# Antibody design against a Rhodospirillaceae nucleotidyltransferase domain

The target is a nucleotidyltransferase domain-containing protein from Rhodospirillaceae, possibly one domain of a longer chain. The site spans a largely acidic helix and neighboring strands, loops and helical turns.

Target sequence: MPTVLQETESDRHARYLATLRDVVREALAGTGAQAWLFGSRATGTAWPGSDVDIAVDAPPDMNPLVIADLREALEDTAVPWVCDVVDLRRTSDDFRGRVYEEGVPWTE

Starting antibody Fv: VH: EVQLVESGGGLVQPGGSLRLSCAASGFTFSSSVMHWVRQAPGKGLEWVAYIRPSSGRTYYADSVKGRFTISADTSKNTAYLQMNSLRAEDTAVYYCARQGDYDSWLTEYIAYWGQGTLVTVSS VL: DIQMTQSPSSLSASVGDRVTITCRASQSVYDLLAWYQQKPGKAPKLLIYSASSLLSGVPSRFSGSRSGTDFTLTISSLQPEDFATYYCQQEKSHRRRTFGQGTKVEIK

This is the structural model for those sequences.
């Protein structure tokens, strides 16, 4: 038999999400911002090629370069999925409410 | 006052090259995001390229990837579009554009546009 | 890429008419949509950001709305200076911005 159990697709996808979550946590550390995974990756309905939708709720005075830097940091990982970072300061209250209800918190 | 002035357009044969320039003033260039957007005669707008001068990060539309290179020189407050292996379908007015200020509601949106420079690719 | 489909491609209207232009995204872009106005021989001008927020100085006869992936630009009482081509643009994909094909509003 093989000497080691191979990583399952489910295990690989969990590792990918954990990698992305760690990048988000590091980028937002000390900023007062919070983040959620939302969309199909949060609801368990994702395709293999689905985007990773990440929402950020930041204090009004957070330097917007933090968001730009986060997008680049996510892209620079070895995770093959496309990440979209949504700045909740630029969205409707209704959409924000849905993220809070349906999203998976990625910051604590 | 934000100003964006394009230059370098003209007539070129297929397979040729041109370099467009976008001289910028009235804002902090190194902390902005710059785009090129083109419009073929009688057609709609097509996004072409993105650069963030502070990081050097670039993105391209599939239609130009591998042929066009966007760049910036922060010491000159100038963005460039190097266009190689030009094709007839690259004929368009090319607009230089800038996203809104980082501390505004417009930071994610293309808010400022130059007047454009015409590139004609024809034999 | 996220496709943006505008309708109609053109319309003719009289001064004082109510004009409605629609834009459909091929997938959710949340509220991250802009409307631009372009007059012949001129650069585009931003009118509306975040689907429904008017840029400072834009007349109140312009309004924007969203229902799911459908976006609407409305001019409540068309004025002579409003004859132009209108474009929607999605901002969700910061790496790959896409425009609708445009809607030309012509004088009847």
């Amino acid at each position: 038999m093989p000497t080691v159990l191979q990583e399952t697709e489910s295990d690989r996808h969990a590792r990918y999400l954990a990698t992305l979550r760690d990048v988000v946590r590091e980028a937002l550390a000390g900023t007062g911002a919070q983040a959620w995974l939302f969309g199909s990756r949060a609801t368990g309905t994702a395709w293999p090629g689905s985007d990773v939708d990440i929402a950020v709720d930041a204090p009004p005075d957070m330097n917007p370069l933090v968001i730009a830097d986060l997008r680049e940091a996510l892209e620079d990982t070895a995770v093959p999925w496309v990440c979209d970072v949504v700045d909740l300061r630029r969205t409707s209250d209704d959409f924000r409410g849905r993220v809070y209800e349906e999203g998976v918190p990625w910051t604590e | 006052e934000v100003q964006l002035v394009e230059s370098g357009g003209g007539l070129v044969q297929p397979g040729g090259s041109l370099r467009l320039s976008c001289a910028a003033s009235g804002f902090t260039f190194s902390s902005s995001v710059m785009h090129w957007v083109r419009q073929a005669p009688g057609k709609g707008l097509e996004w072409v390229a993105y650069i963030r001068p502070s990081s050097g990060r670039t993105y391209y539309a599939d239609s130009v990837k591998g042929r066009f290179t966007i760049s910036a020189d922060t010491s000159k407050n100038t963005a460039y579009l190097q266009m190689n292996s030009l094709r007839a379908e690259d004929t368009a007015v090319y607009y230089c554009a800038r996203q809104g200020d980082y501390d505004s509601w417009l930071t994610e949106y293309i808010a400022y546009w130059g007047q454009g420079t015409l590139v004609t690719v024809s034999s | 890429d996220i496709q943006m489909t505008q309708s109609p491609s053109s319309l003719s209207a009289s001064v004082g008419d109510r004009v409605t232009i629609t834009c459909r995204a091929s997938q959710s872009v949340y509220d991250l949509l802009a409307w631009y106005q372009q007059k012949p021989g001129k650069a585009p001008k931003l009118l509306i950001y975040s689907a429904s927020s008017l840029l400072s100085g834009v007349p109140s006869r312009f309004s924007g709305s969203r229902s799911g992936t459908d976006f609407t630009l409305t001019i409540s009482s068309l004025q002579p200076e409003d004859f132009a081509t209108y474009y929607c643009q999605q901002e969700k994909s910061h790496r790959r911005r896409t425009f609708g094909q445009g809607t030309k509003v012509e004088i009847k």

The target helix presents Asp69, Glu72, Glu75 and Asp76 alongside Arg71. Elsewhere, Phe38, Val86 and Phe95 form a hydrophobic patch bordered by Asp53 and Asp84.

Antibody residues are marked HC (heavy chain) or LC (light chain) and numbered sequentially along each chain; unmarked residues belong to the target. All structures and binding effects here come from computation, not measurement.

## Trial 1

HC arginine 52 to lysine is paired with LC histidine 94 to leucine. The arginine forms salt bridges with Asp69 and Glu72, while the histidine rests against Arg71. Computed binding falls sharply from the starting design. No reliable pose emerges, so contacts cannot explain the loss.

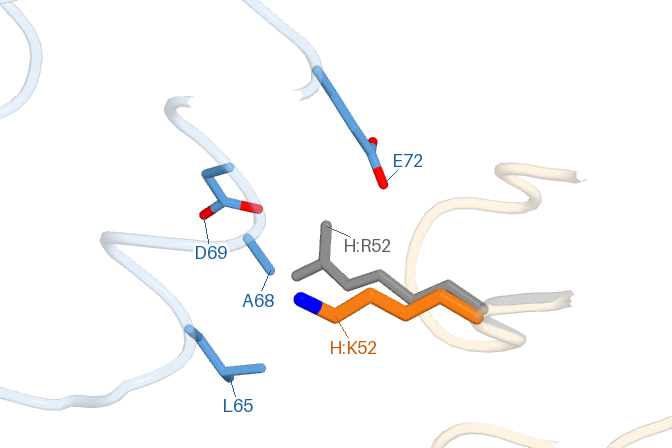
HC arginine 52 to lysine is overlaid on the earlier pose near Asp69 and Glu72, with the old side chain gray, the new orange and target residues blue. Each close-up shows one of several predicted models, with close polar atoms joined by dashes; the text goes by what most predictions agree on, which may be fewer bonds.

## Trial 2

The mutations are HC arginine 57 to isoleucine, HC tyrosine 59 to histidine, LC leucine 32 to glutamine and LC histidine 94 to glutamine. The arginine pairs with Glu75 and Asp76, the tyrosine hydrogen-bonds to Glu75, the leucine touches Val86, and the histidine meets Arg71. Computed binding goes far down. The variant cannot be placed with confidence; lost charge pairing is one possible cause.

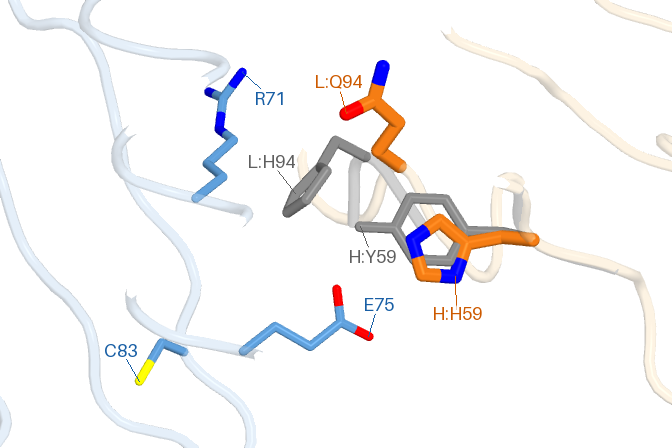
LC histidine 94 to glutamine and HC tyrosine 59 to histidine are overlaid on the earlier pose near Arg71 and Glu75.

## Trial 3

This trial combines HC serine 31 to aspartate, HC tyrosine 102 to glutamate and LC tyrosine 30 to phenylalanine. The serine has no stable contact, HC Tyr102 lies against Pro64 and Leu65, and LC Tyr30 covers the hydrophobic patch while hydrogen-bonding to Asp53. Computed binding goes up, making this the current lead.

HC Asp31 now touches Leu65, HC Glu102 has no lasting partner, and LC Phe30 meets Phe38, Asp53 and Phe95. The patch apparently accepts a ring without a hydroxyl, though no single mutation can be credited.

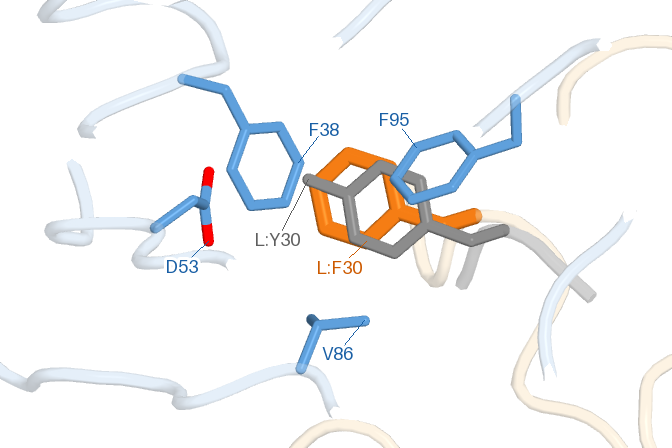
LC tyrosine 30 to phenylalanine appears with Phe38, Asp53, Val86 and Phe95.

## Trial 4

HC serine 55 to arginine, HC tyrosine 59 to glutamine and LC aspartate 31 to glycine replace residues that hydrogen-bond to Glu72, Glu75 and Ser92, respectively. The result is a large drop in computed binding. The arginine pairs with Asp69 and the glutamine still bonds to Glu75, but the glycine releases Ser92. The new salt bridge probably cannot repay the lost hydrogen bonds and tyrosine packing.

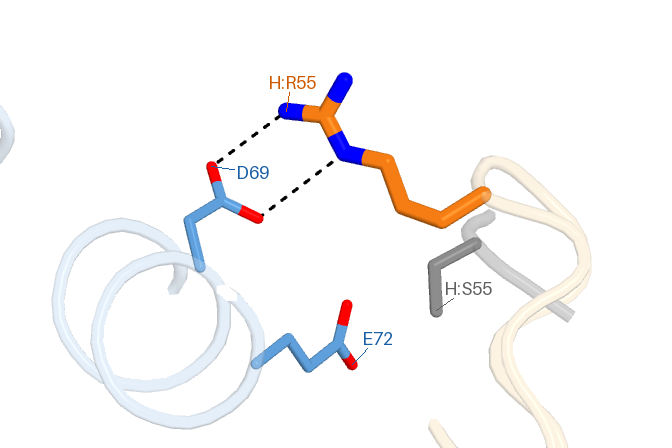
HC serine 55 to arginine is shown beside Asp69 and Glu72.

## Trial 5

HC threonine 107 to isoleucine accompanies LC histidine 94 to methionine. The threonine has no consistent partner, and the histidine leans on Arg71. Computed binding drops steeply. Without a dependable pose, the cause remains open.

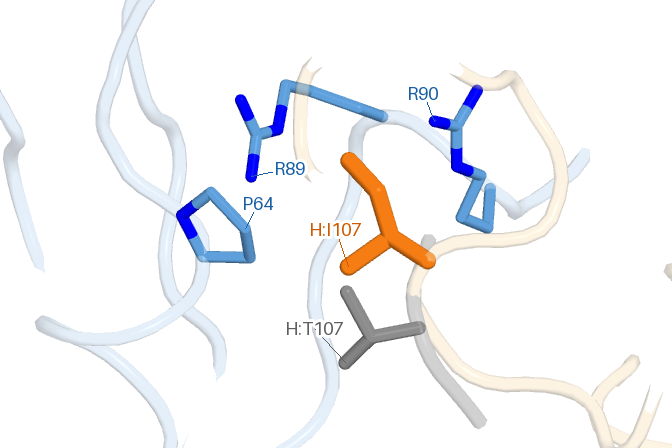
HC threonine 107 to isoleucine is shown with Pro64, Arg89 and Arg90.

## Trial 6

HC tryptophan 105 to glutamate and HC leucine 106 to alanine join LC phenylalanine 30 to tryptophan and LC arginine 95 to leucine. In the current lead, HC Trp105 has no stable contact, HC Leu106 touches Asp87, LC Phe30 sits on the patch, and LC Arg95 pairs with Glu75. Computed binding is essentially unchanged, and the mutations are not kept.

The pose shifts, and LC Trp30 reaches further, to Asp84 and Val86. Glu75, however, loses its salt bridges to HC Arg57 and LC Arg95 and its hydrogen bond to HC Tyr59. Gains and losses may cancel.

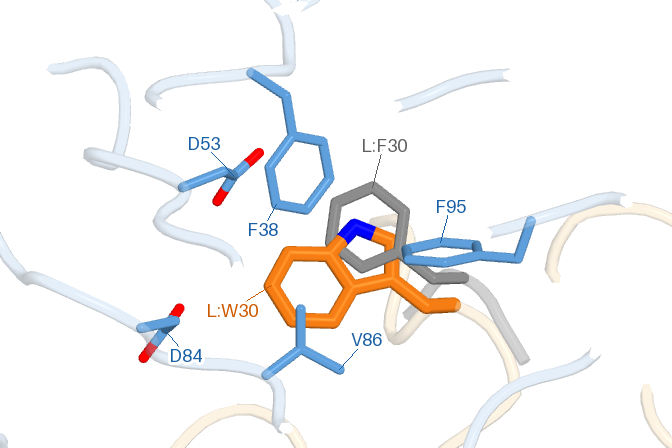
LC phenylalanine 30 to tryptophan appears with Phe38, Asp84, Val86 and Phe95.

## Trial 7

HC arginine 57 to lysine comes with LC aspartate 31 to asparagine. The arginine bridges to Glu75 and Asp76; the aspartate hydrogen-bonds to Ser92. Computed binding goes down heavily. No trustworthy pose is available, but arginine's forked tip or aspartate's charge may matter more than these conservative swaps suggest.

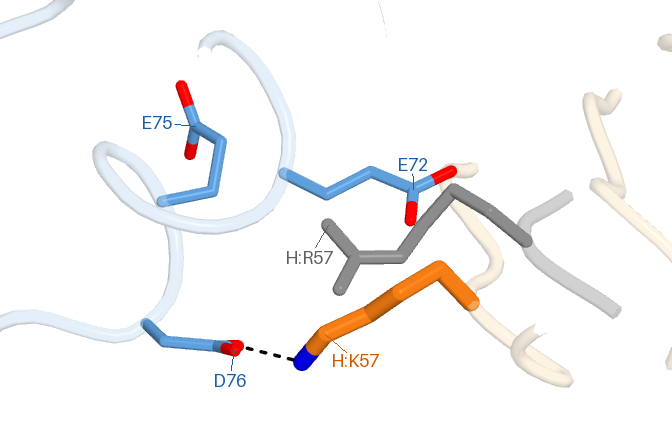
HC arginine 57 to lysine is drawn with Glu72, Glu75 and Asp76.

## Trial 8

The mutations are HC serine 104 to leucine, LC tyrosine 49 to glycine in the framework, LC serine 93 to aspartate and LC histidine 94 to tyrosine. HC Ser104 and LC Tyr49 touch Arg90, LC Ser93 grazes Asp84, and LC His94 meets Arg71. Computed binding rises, and all four mutations enter the current lead.

HC Leu104 settles against Pro60 and Pro64, and LC Tyr94 keeps the Arg71 contact. LC Gly49 and LC Asp93 have no stable partners. Leucine against nonpolar proline rings is a plausible contributor, though its effect is not isolated.

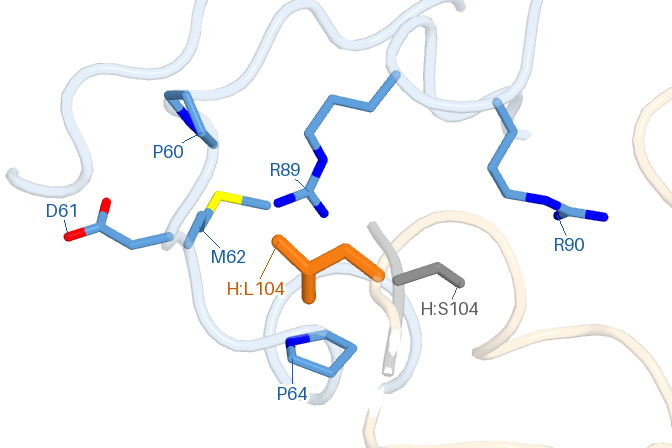
HC serine 104 to leucine appears with Pro60, Pro64 and Arg90.

## Trial 9

This trial makes HC arginine 52 to proline, HC tyrosine 109 to leucine and LC tyrosine 94 to tryptophan. The arginine pairs with Asp69 and Glu72, HC Tyr109 contacts and hydrogen-bonds to Arg90, and LC Tyr94 lies along Arg71. Computed binding falls a long way.

The tryptophan adds contact with Glu75, but the proline only brushes Glu72 and the leucine scarcely reaches Arg90. HC Arg57 and HC Tyr59 also lose their bonds to Glu75, suggesting wider disruption along the acidic helix.

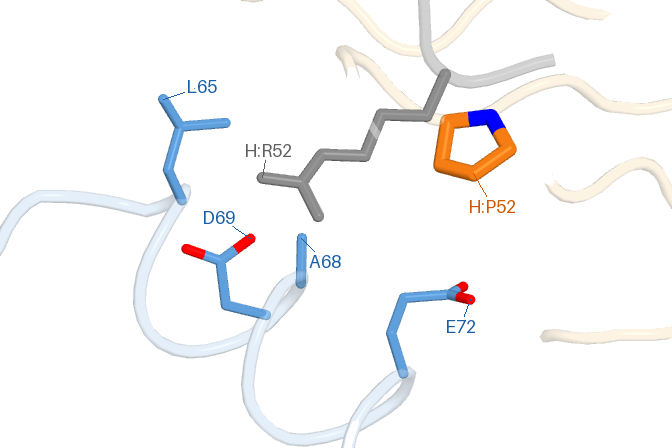
HC arginine 52 to proline is shown with Ala68, Asp69 and Glu72.

## Trial 10

HC arginine 52 to asparagine is combined with LC leucine 32 to asparagine. The arginine bridges to Asp69 and Glu72, and the leucine contacts Val86 and Arg90. A steep fall in computed binding follows. HC Asn52 hydrogen-bonds to the same acids, while LC Asn32 hardly reaches Val86, which LC Phe30 also leaves. Lost charge pairing and thinner hydrophobic cover may both contribute.

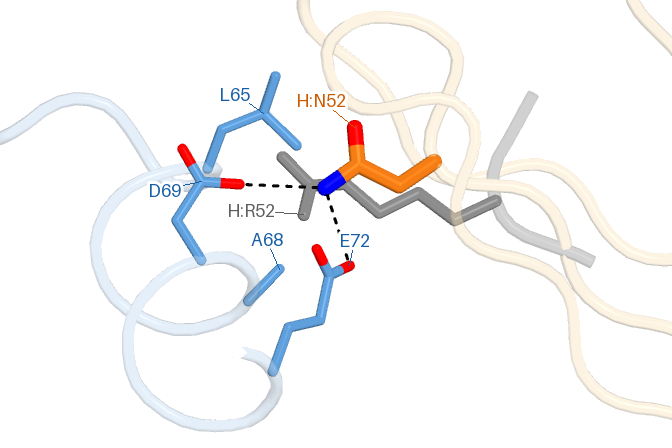
HC arginine 52 to asparagine is drawn with Ala68, Asp69 and Glu72.

## Trial 11

HC tryptophan 105 to glycine joins LC aspartate 31 to tyrosine and LC tyrosine 94 to serine. The tryptophan grazes Arg90, the aspartate touches Thr91 and bonds to Ser92, and LC Tyr94 meets Arg71. Computed binding goes far down. The pose is uncertain, so crowding near Ser92 by the new ring is only a guess.

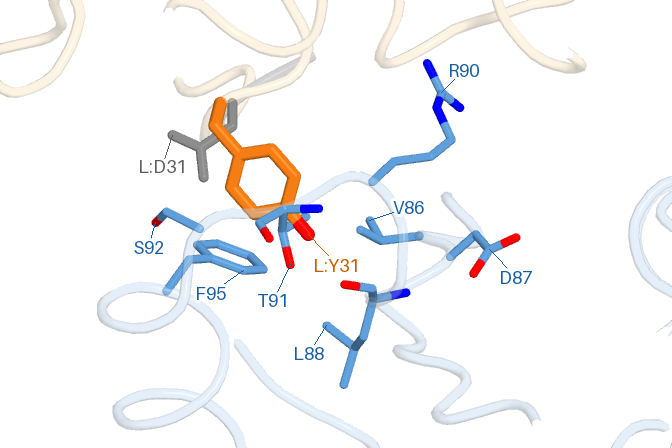
LC aspartate 31 to tyrosine is overlaid on the earlier pose near Thr91, Ser92 and Phe95.

## Trial 12

The mutations are HC glutamate 108 to glutamine and LC tyrosine 94 to isoleucine. The glutamate pairs with Arg71 and Arg90 but sits near the like-charged Asp87; the tyrosine rests on Arg71. Computed binding drops sharply. Both replacements only skim Arg71, and the salt bridges disappear. Any relief from repulsion seems small beside the lost charge pairing and ring packing.

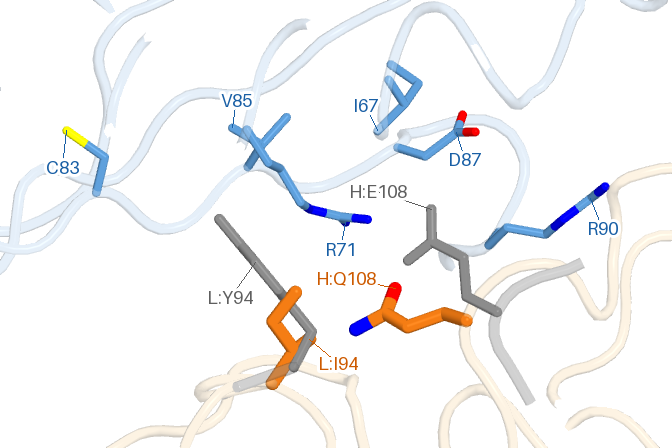
HC glutamate 108 to glutamine and LC tyrosine 94 to isoleucine appear with Arg71, Asp87 and Arg90.

## Trial 13

HC aspartate 31 to serine, HC arginine 52 to lysine and HC tryptophan 105 to glutamate come together. The aspartate touches Leu65, the arginine pairs with Asp69 and Glu72, and the tryptophan brushes Arg90. Computed binding is down by a large margin.

The lysine keeps the salt bridges but loses packing against Glu72. The serine scarcely meets Leu65, and HC Leu104 and HC Thr107 leave Pro64. Retaining charge pairs apparently does not suffice when surrounding packing loosens.

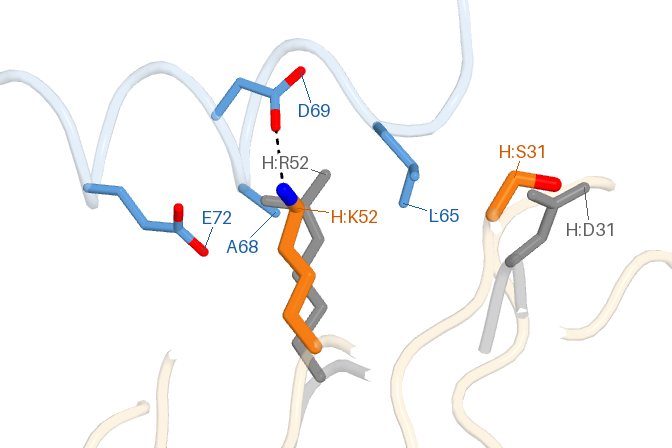
HC arginine 52 to lysine and HC aspartate 31 to serine appear with Leu65, Asp69 and Glu72.

## Trial 14

LC phenylalanine 30 to tryptophan accompanies LC aspartate 31 to glutamate. The phenylalanine covers Phe38, Val86 and Phe95; the aspartate touches Thr91 and bonds to the backbone and side chain of Ser92. Computed binding goes up, and this variant becomes the current lead.

The tryptophan covers the patch and extends to Asp53 and Asp84. The longer glutamate keeps the Ser92 bonds and reaches Phe95. Together, their broader packing probably outweighs a lost salt bridge between LC Lys92 and Asp51.

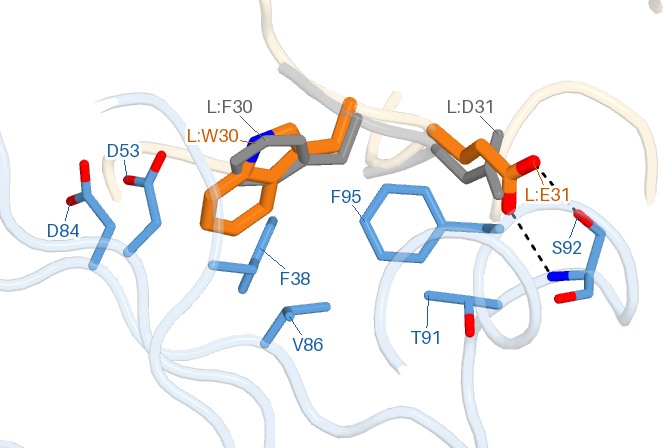
LC phenylalanine 30 to tryptophan and LC aspartate 31 to glutamate appear with Phe38, Val86, Ser92 and Phe95.

## Trial 15

HC leucine 104 to threonine joins LC tryptophan 30 to phenylalanine, LC glutamate 31 to aspartate and LC glutamate 91 to serine. The leucine touches Pro60, the tryptophan spans the patch, LC Glu31 meets Ser92 and Phe95, and LC Glu91 pairs with Arg90. Computed binding declines. The threonine and serine find no stable partners, and the other replacements cover less surface. Reduced packing and the missing salt bridge likely share responsibility.

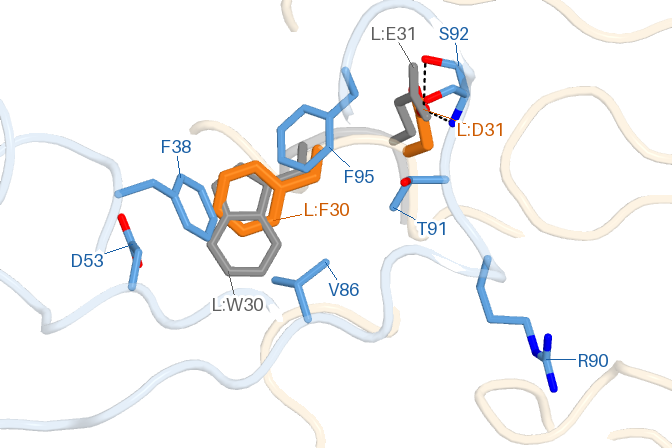
LC tryptophan 30 to phenylalanine and LC glutamate 31 to aspartate appear with Phe38, Ser92 and Phe95.

## Trial 16

HC tyrosine 109 to tryptophan is paired with LC tryptophan 30 to lysine. The old residues lie against Arg90 and the hydrophobic patch, respectively. Computed binding falls steeply. HC Trp109 still meets Arg90, while the lysine pairs with Asp53 and touches Phe95 but leaves Phe38, Asp84 and Val86. A salt bridge seems a poor substitute for aromatic cover here.

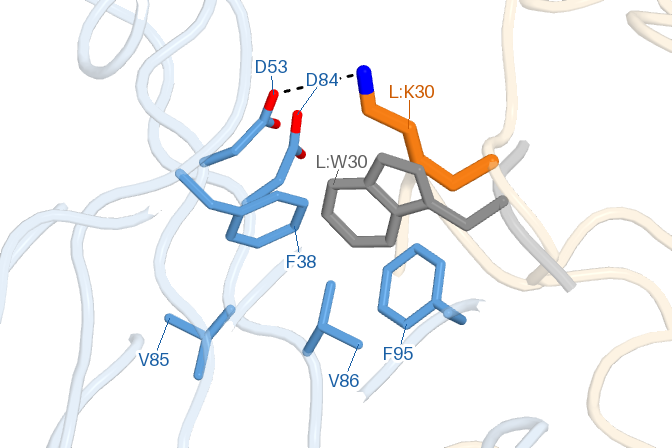
LC tryptophan 30 to lysine is shown with Phe38, Asp53, Val86 and Phe95.

## Trial 17

The mutations are HC arginine 52 to asparagine, HC leucine 104 to phenylalanine and HC tyrosine 109 to tryptophan. The arginine bridges to Asp69 and Glu72, the leucine touches Pro60, and the tyrosine contacts Arg90. Computed binding goes down.

The tryptophan keeps Arg90, but the asparagine offers hydrogen bonds in place of salt bridges and the phenylalanine loses Pro60. LC Arg95 also releases Cys83 and Asp84, so the cost is probably spread across the interface.

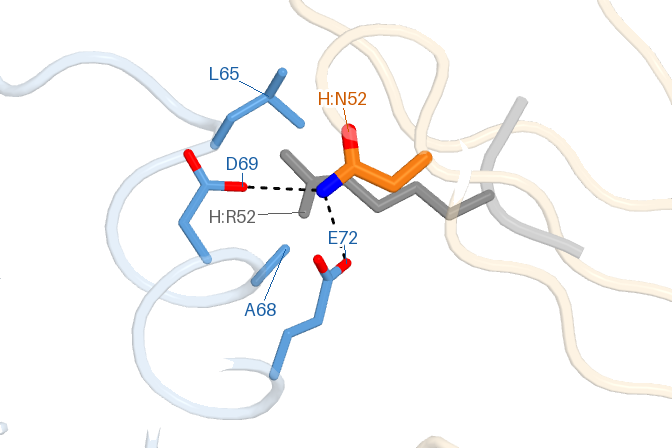
HC arginine 52 to asparagine appears with Leu65, Asp69 and Glu72.

## Trial 18

HC leucine 104 to serine comes with LC tryptophan 30 to phenylalanine, LC glutamate 31 to aspartate and LC glycine 49 to tyrosine. The leucine meets Pro60, the tryptophan covers the patch, the glutamate contacts Ser92 and Phe95, and the glycine has no stable partner. Computed binding decreases.

LC Tyr49 bonds to Arg90, and LC Lys92 regains salt bridges with Asp51 and Asp53. These gains apparently fail to offset the packing lost at Pro60 and around the patch.

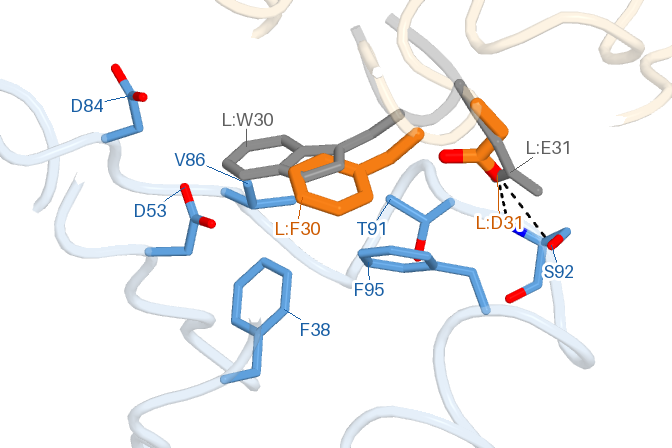
LC tryptophan 30 to phenylalanine and LC glutamate 31 to aspartate appear with Asp53, Val86, Ser92 and Phe95.

## What the target wants

The best design overall is that of trial 14, which also carries the mutations of trials 3 and 8. Its computed binding is far above that of the starting design.

Final antibody Fv: VH: EVQLVESGGGLVQPGGSLRLSCAASGFTFSDSVMHWVRQAPGKGLEWVAYIRPSSGRTYYADSVKGRFTISADTSKNTAYLQMNSLRAEDTAVYYCARQGDEDLWLTEYIAYWGQGTLVTVSS VL: DIQMTQSPSSLSASVGDRVTITCRASQSVWELLAWYQQKPGKAPKLLIGSASSLLSGVPSRFSGSRSGTDFTLTISSLQPEDFATYYCQQEKDYRRRTFGQGTKVEIK

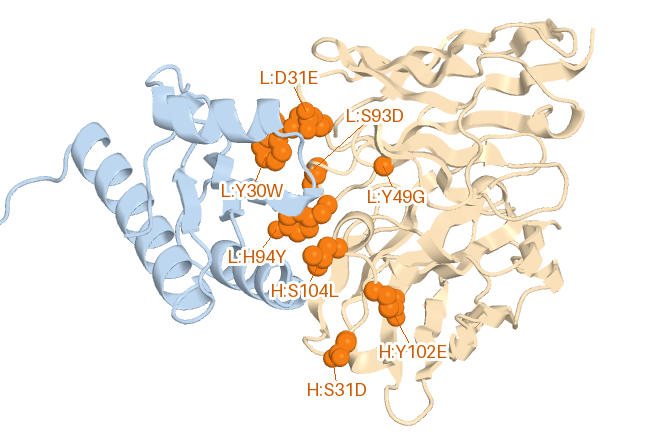
The final complex shows the target in pale blue and the antibody in pale orange, with side chains that differ from the start as orange spheres.

Along the acidic helix, the predictions favor HC Arg52 facing Asp69 and Glu72, and HC Arg57 facing Glu75 and Asp76, supported by hydrogen bonds from HC Ser55 and HC Tyr59. Around the target's Arg71 and Arg90, they favor acids, HC Glu108 and LC Glu91, together with the rings of LC Tyr94 and HC Tyr109.

For packing, the predictions prefer a broad aromatic side chain, LC Trp30, over Phe38, Val86 and Phe95. Beside it, LC Glu31 supplies hydrogen bonds to Ser92, while the aliphatic HC Leu104 suits Pro60.

Every trial combines mutations, so these individual preferences remain inferences. The predictions argue against replacing HC Arg52 or HC Arg57, even with lysine, neutralizing HC Glu108 or LC Glu31, removing the ring at LC position 94, or trading cover of the hydrophobic patch for an extra salt bridge.